# Side-chain swaps in a minibinder against lumazine synthase

The target is 6,7-dimethyl-8-ribityllumazine synthase from Buchnera aphidicola subsp. Acyrthosiphon pisum.

Target sequence: MNIIQSGITAENSSIAIIIARFNEFINKNLLLGALDTLKRIGQVHEENILKIYVPGTYEIPTIASYIAKSGKYDAIIAIGTIIKGQTDHFKYIANDTSSSLSRISTQYFLPITLGILTTKNIEQSIERSGTKMGNKGSDAALAALEMINVMKKLKKVIYY

Starting minibinder sequence: MSELEKIAEELRDEFEDAEDKKELFEAYDYMQEEFKGFDEDTPEYRTEYLDLSALFAERLKEIKEAER

This is the structural model for those sequences.
């Protein structure tokens, strides 16, 4: 029985973070949580981290597709916040973004983790972006670190 | 003590002393303005910003429960 299980240190990995500017107060907390996790826990060097700002969460998949196609990064972390009432189509945007990123991830065999909040109001977003209940950006970074190492080990098992 | 650490300490006191949402959000807006003067790509900035944000969120939850 072969078991693939790995730690979260990824010192030599390259990671792209795509950040929506809309709801910047919330997204900054998510970004800083992700960066703290990548550097402190993952030991990722800052020169191996690419930050890309886009206008809103809806614009994230286009950049993710471009980065994934390049083959130059080991994971993507997507950061955004979608709050009900800021747009008539907030559920559509949230679902479309998540589905598109999942499709890109499976198409390119590239971990894409979501630090995207979908909430009912801004107060709920504040509570979920850096409280004792955790930071969604930090959680996405932890998942990215683990998946980087899982993919590396899986490739060795499959391709010798 | 660094200038950022001094500002963060003062902001912690203001968050703790806030008695309603209006006061708490006013302190939060002040935090956003003060932090613009510092390099956000440093470990010190990330630590202080995240610690203050966590305190803010905790205080907001406490104030909301008190208004119930």
């Amino acid at each position: 029985m072969n078991i693939i299980q790995s730690g979260i240190t990824a010192e030599n990995s390259s990671i792209a973070i795509i950040i929506a500017r809309f709801n910047e107060f919330i997204n900054k907390n998510l970004l800083l949580g992700a960066l703290d996790t990548l550097k402190r826990i993952g030991q990722v060097h800052e020169e191996n981290i690419l930050k890309i700002y886009v206008p809103g969460t809806y614009e994230i998949p286009t950049i993710a597709s471009y980065i994934a196609k390049s083959g130059k990064y080991d994971a993507i972390i997507a950061i955004g916040t979608i709050i009900k009432g800021q747009t008539d189509h907030f559920k559509y945007i949230a679902n479309d973004t998540s589905s598109s990123l999942s499709r890109i991830s499976t198409q390119y065999f590239l971990p894409i983790t979501l630090g995207i909040l979908t909430t009912k109001n801004i107060e709920q977003s504040i509570e979920r972006s850096g409280t004792k209940m955790g930071n969604k950006g930090s959680d996405a970074a932890l998942a990215a670190l683990e998946m980087i190492n899982v993919m590396k080990k899986l490739k060795k098992v499959i391709y010798y | 003590m660094s200038e950022l650490e001094k500002i963060a300490e003062e902001l912690r006191d203001e968050f703790e002393d806030a008695e309603d949402k209006k006061e708490l959000f006013e302190a939060y807006d002040y935090m956003q303005e003060e932090f613009k003067g510092f390099d956000e790509d440093t470990p010190e900035y990330r630590t202080e910003y995240l610690d203050l944000s966590a305190l803010f969120a905790e205080r907001l939850k406490e104030i909301k429960e008190a208004e119930r």

All structures and effects on binding described here are computed predictions, not laboratory measurements.

1. K64Y replaces binder Lys64, in helix 3, which forms salt bridges with target Glu123 and Glu127. The mutant comes out behind the starting sequence in the prediction. It cannot be placed reliably on the target, so its contacts are unknown, but a neutral ring is probably a poor substitute for a positive charge beside these carboxylates. The starting sequence remains the working design.

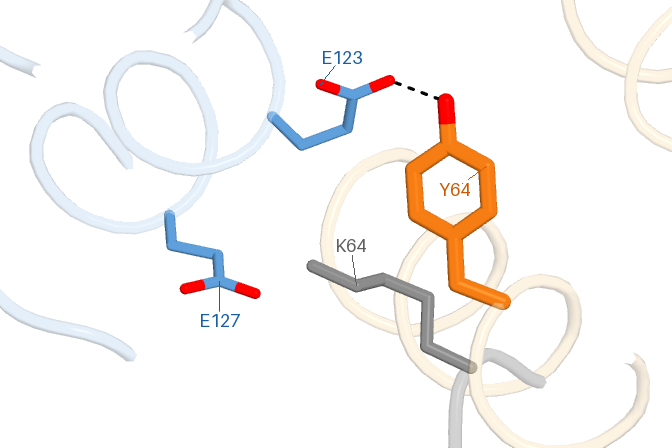
K64Y beside target Glu123 and Glu127, with the old side chain in gray, the new one in orange and target residues in blue. Dashes in these pictures mark polar contacts in a single prediction; the text counts only contacts that most of the models share.

2. F25Y adds a hydroxyl to the binder's Phe25, a helix 2 residue that rests against target Ile126. Predicted binding is about the same, and the swap is set aside. The tyrosine only grazes target Glu123 and Ile126. Elsewhere, binder Tyr28 and Arg46 gain contact with target Phe25 and Lys39, respectively, while binder Glu58 loses its salt bridge to target Lys132. These changes may cancel out.

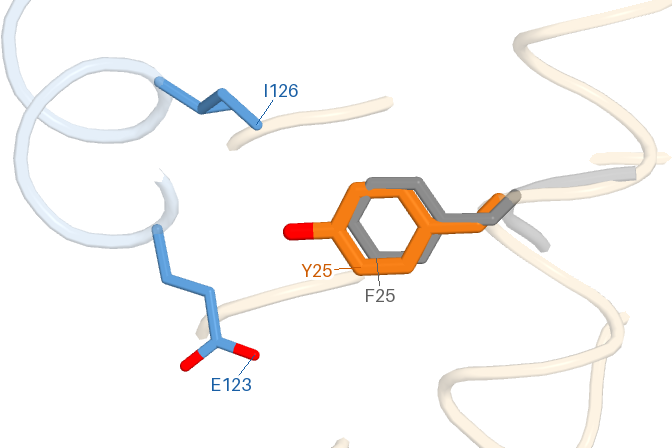
The binder's F25Y swap, with target Glu123 and Ile126.

3. A54L enlarges binder Ala54, which sits in helix 3 and just brushes target Gly130. The predicted effect is negative, so alanine stays. No dependable model of the complex emerges. One possibility is that a position facing the target's backbone has room for a methyl group but not for leucine.

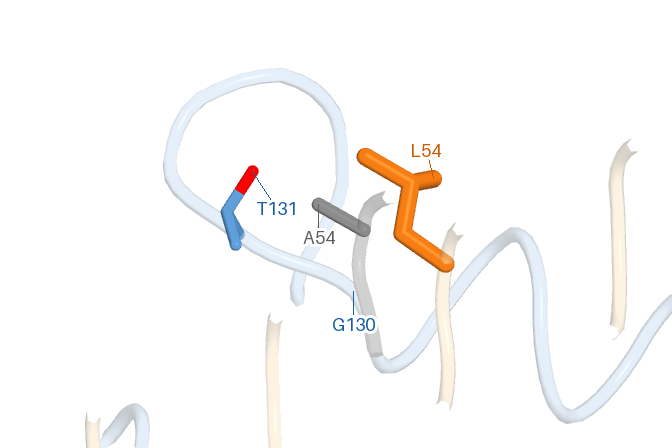
A54L shown with target Gly130 and Thr131.

4. K64R puts a different positive group on binder position 64, where lysine pairs with target Glu123 and Glu127. The mutant comes out level in the prediction, and the working design keeps lysine. Arginine bridges to Glu127 alone, while binder Arg46 gains contact with target Asp36. Alongside the tyrosine result, this suggests that charge matters more here than exact shape.

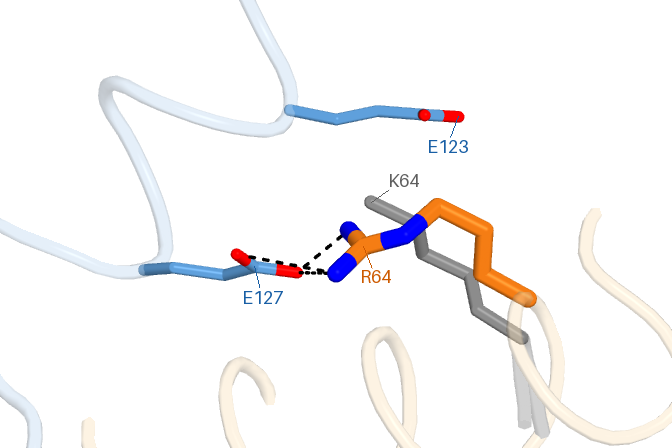
K64R next to target Glu123 and Glu127.

5. Y28V shrinks binder Tyr28, a helix 2 residue in only glancing contact with target Phe25. This mutant is expected to be a stronger binder and becomes the working design. The binder shifts on the target, and both Val28 and binder Met31 settle against that phenylalanine. Binder Glu40 gains a salt bridge to target Lys51, and binder Asp41 switches from that lysine to target Lys39. In exchange, binder Lys21 and Phe25 part from target Glu123 and Ile126, respectively. The compact valine probably lets helix 2 fit more closely around the target's ring.

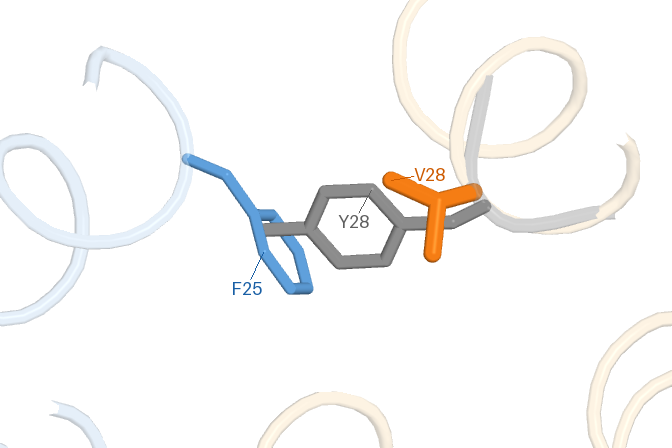
Y28V and target Phe25, with the old binder superimposed on the new pose.

6. R46L removes the charge from binder Arg46 in helix 3, which now lies against target Leu32 and Asp36 and forms a salt bridge with the latter. The prediction puts the mutant behind, and arginine is retained. Leucine reaches the same target residues but cannot pair with the aspartate's charge, which is the likely cost.

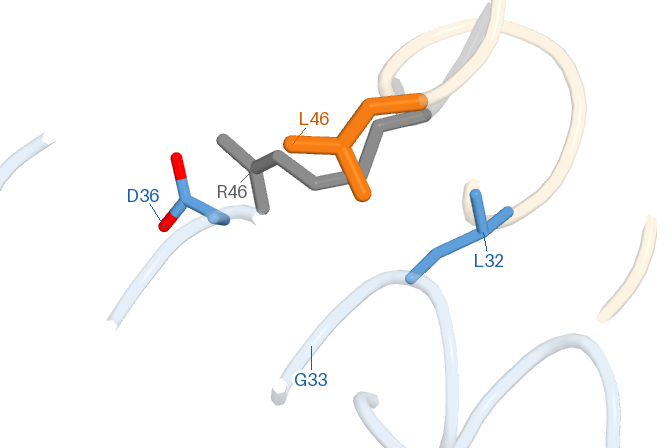
R46L among target Leu32, Gly33 and Asp36.

7. S2T adds a methyl group to binder Ser2, in the loop at the start of the chain, where it has no consistent contact with the target. The predicted effect is neutral, and serine stays. Threonine finds no lasting partner either. The salt bridge between binder Asp41 and target Lys39 disappears, with no evident link to the swap.

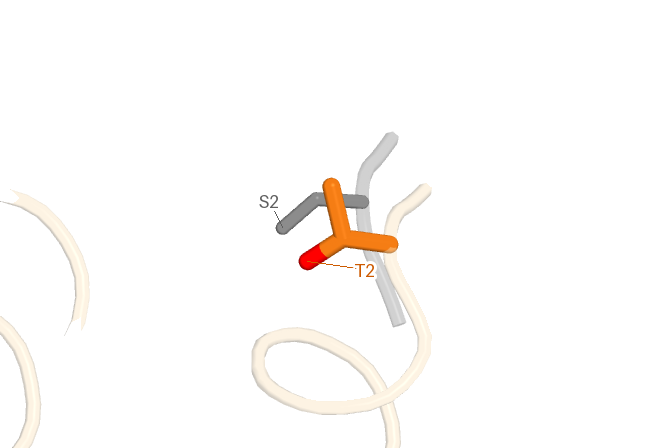
S2T, with no target residue near enough to be drawn.

8. S53A removes the hydroxyl from binder Ser53 in helix 3, which hydrogen-bonds to target Asn29. A weaker binder is expected, so the swap is dropped. Alanine leans on target Phe25, but this small nonpolar contact apparently does not repay the loss of a hydrogen bond to the asparagine's amide.

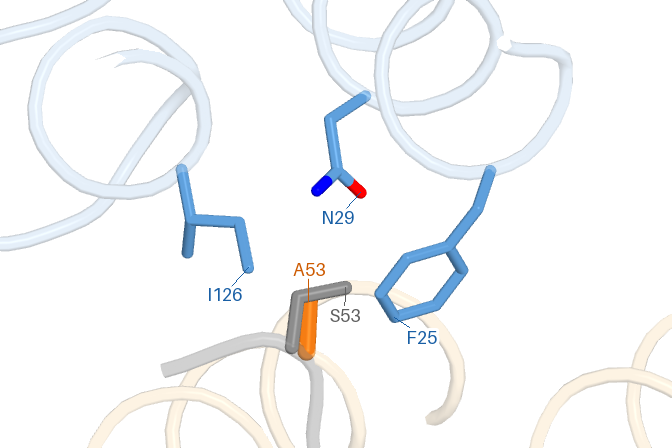
S53A with target Phe25, Asn29 and Ile126.

9. M31L exchanges binder Met31, in helix 2 and nestled against target Phe25, for a branched residue of similar size. The mutant comes out behind in the prediction and is not kept. Leucine hardly reaches the ring, and binder Tyr49 loses its hydrogen bond to the backbone of that same target residue. Polar contacts also rearrange, leaving binder Arg46 near the like charge of target Lys39. Methionine's longer, flexible chain seems to fit the ring better.

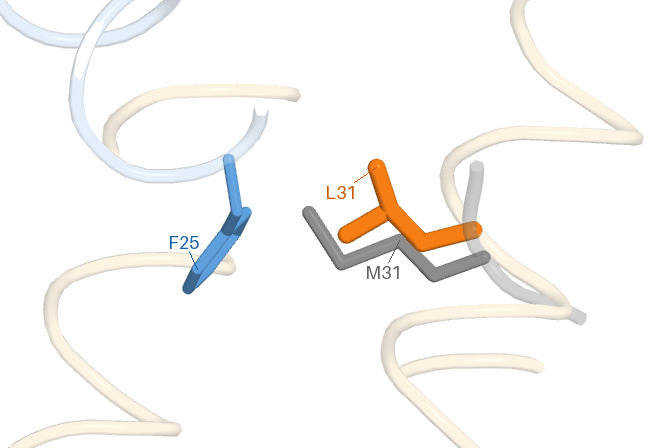
M31L beside target Phe25.

10. D41S neutralizes binder Asp41, a loop residue that forms a salt bridge with target Lys39 but also presses against negatively charged target Glu46. The predicted effect is positive, and D41S joins Y28V in the working design. Serine makes only light contact with both target residues. Relief of the repulsion between carboxylates probably outweighs the lost salt bridge, even though binder Lys61 now lies near another positive residue, target Lys132.

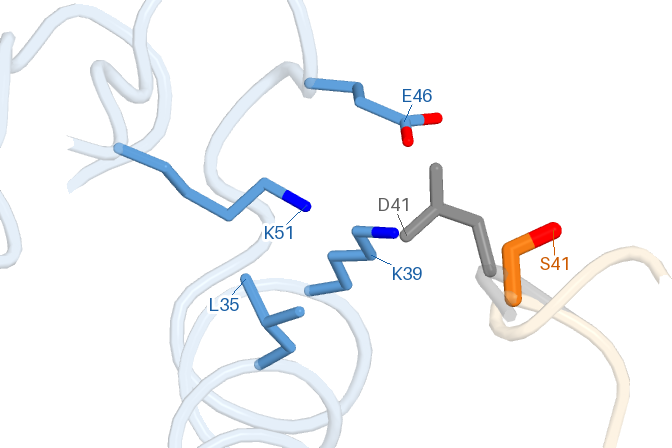
D41S with target Leu35, Lys39, Glu46 and Lys51.

11. M31Y places an aromatic ring where binder Met31 meets target Phe25. This mutant is expected to be a much weaker binder, and methionine stays. Tyrosine still contacts the phenylalanine, but binder Tyr49 loses target Leu32, and binder Lys61 loses both its contact with target Glu123 and its salt bridge to Glu127. The rigid ring may pry helix 3 away. With the leucine result, this points to a need for reach without bulk.

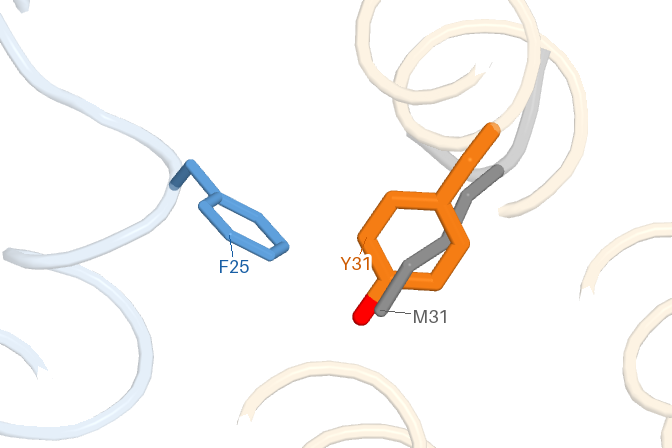
M31Y beside target Phe25.

12. R46I substitutes isoleucine for binder Arg46, the neighbor of target Leu32 and salt-bridge partner of target Asp36. In the prediction it falls far behind the working design, which is unchanged. Isoleucine touches both residues without the charge pairing. Binder Tyr45 gains contact with target Lys28, but binder Tyr49 loses its hydrogen bond to the target backbone and binder Lys61 leaves target Glu123. Both nonpolar replacements thus suggest that the salt bridge matters.

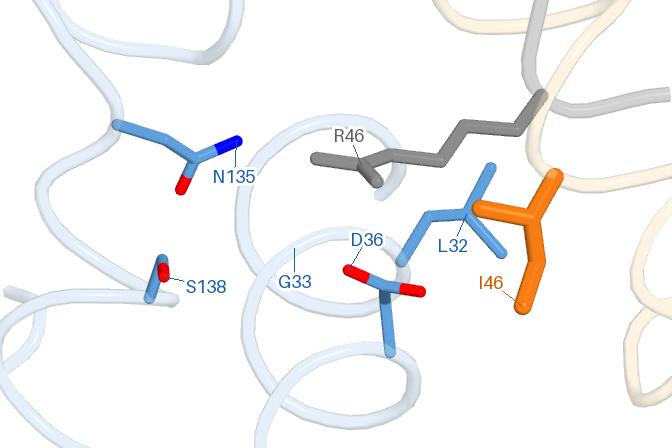
R46I with target Leu32, Gly33, Asp36, Asn135 and Ser138.

13. S53A is made in the working design that now includes D41S, where binder Ser53 still hydrogen-bonds to target Asn29. The predicted effect is strongly negative, and serine is kept. As before, alanine trades that bond for contact with target Phe25, presumably leaving the asparagine short of a polar partner.

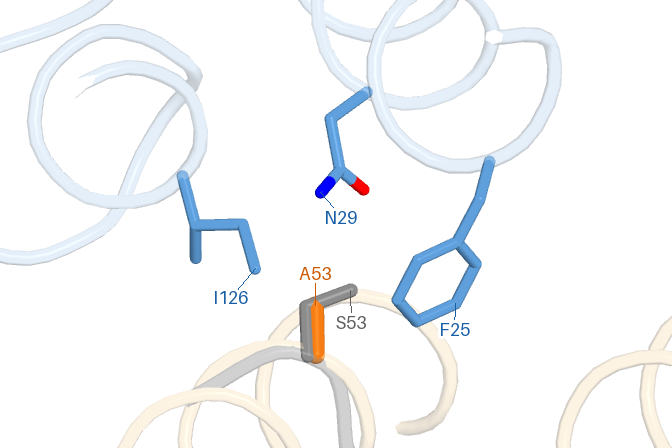
S53A alongside target Phe25, Asn29 and Ile126.

14. V28F puts a ring at binder position 28, where valine sits against target Phe25. The mutant comes out far behind in the prediction, so valine remains. Its placement on the target is too uncertain to read contacts from. Since valine is favored over both tyrosine and phenylalanine, an aromatic side chain is probably too large for a close fit here.

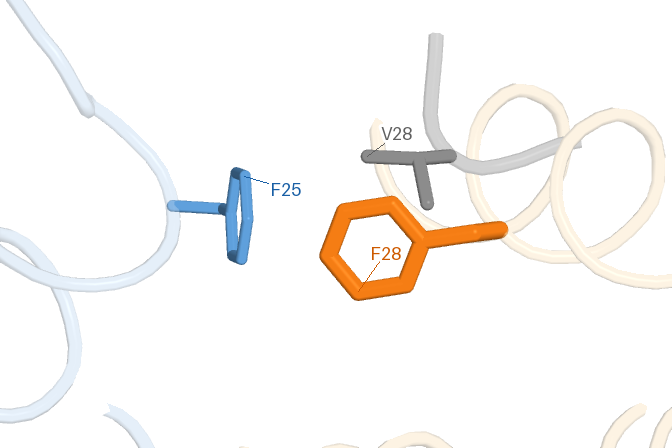
V28F next to target Phe25.

15. F56Y adds a hydroxyl to binder Phe56 in helix 3, which lies among target Phe25, Ile122 and Ile126. The result is expected to be a weaker binder and is left behind. Tyrosine keeps those contacts and binder Ser53 gains one with target Phe25, but the binder's own Phe25 loses target Ile122. Fitting a polar group into such nonpolar surroundings may be the penalty.

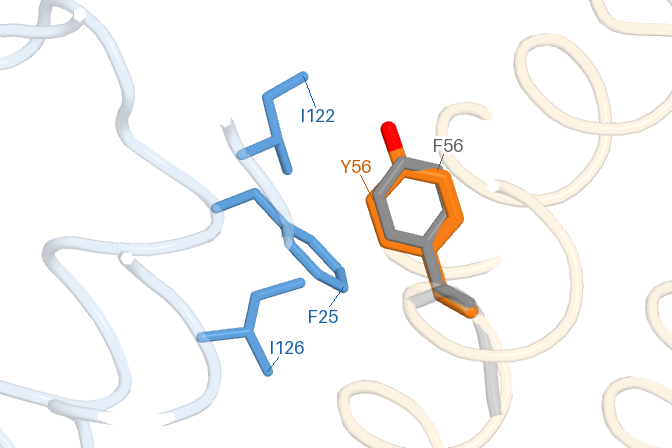
F56Y among target Phe25, Ile122 and Ile126.

16. P43D replaces binder Pro43, near the start of helix 3 and without any persistent target contact. The mutant comes out ahead in the prediction, and the working design takes on the swap. The contacts do not readily explain this, as the new aspartate sits near the like charge of target Asp36. Binder Ser53 and Lys64 gain packing against target Phe25 and Glu123, respectively, and binder Lys61 is no longer close to target Lys132, while binder Leu50 and Ala54 lose target Gly130 and Thr131. Aspartate often suits the first turn of a helix, so the benefit may be indirect.

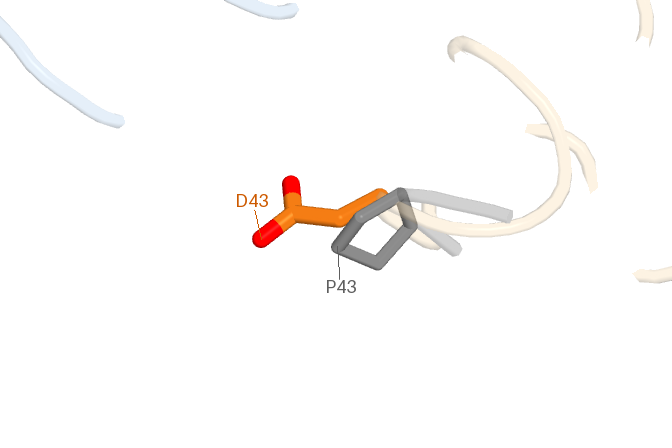
P43D, with no target residue near enough to be drawn.

17. S53A is applied to the working design carrying P43D, in which binder Ser53 both touches target Phe25 and hydrogen-bonds to target Asn29. A much weaker binder is expected, and serine stays. Alanine preserves the ring contact and loses only the hydrogen bond, which strengthens the inference that the hydroxyl is what this position needs.

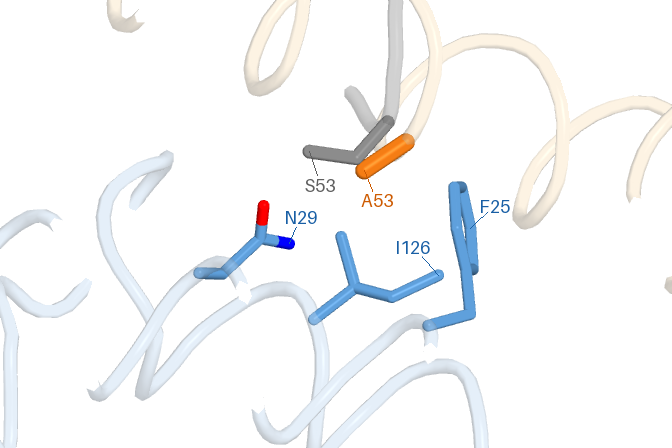
S53A in view of target Phe25, Asn29 and Ile126.

The best design overall carries Y28V, D41S and P43D. It comes out far ahead of the starting sequence in the prediction, and its interface is modelled with confidence.

Final minibinder sequence: MSELEKIAEELRDEFEDAEDKKELFEAVDYMQEEFKGFDESTDEYRTEYLDLSALFAERLKEIKEAER

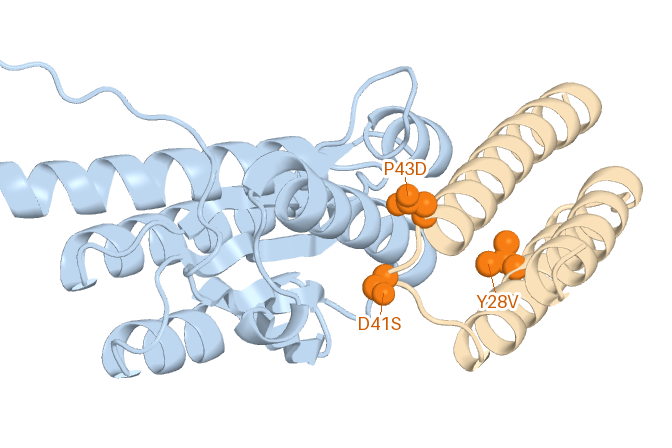
The whole final complex, with the target in pale blue, the binder in pale orange and the side chains that differ from the start as orange spheres.

The predictions favor a binder that fits closely around target Phe25 and the neighboring Ile122 and Ile126. On binder helix 2, that means a compact valine at position 28 and a flexible methionine at 31. Aromatic rings fare worse at both, as does leucine at 31. On helix 3, phenylalanine is preferred to tyrosine at 56, and alanine to leucine at 54. Binder Tyr49, though never swapped, also looks central: it lies across target Phe25, Lys28, Asn29 and Leu32 and hydrogen-bonds to the target backbone.

Around this core, the predictions favor specific polar partners. The binder does best with serine at 53 for target Asn29, arginine at 46 for target Asp36, and a positive side chain at 64, either lysine or arginine, for the acidic patch of target Glu123 and Glu127. Hydrophobic replacements at these positions are disfavored, even when they preserve packing.

In the binder's loop, Glu40 pairs with target Lys28 and Lys51, while position 41 is better as a neutral serine than as an aspartate crowding target Glu46. In the final model, that serine hydrogen-bonds to Glu46 and makes a backbone hydrogen bond with target Lys39. Aspartate is also favored over proline at binder position 43, although the reason remains uncertain.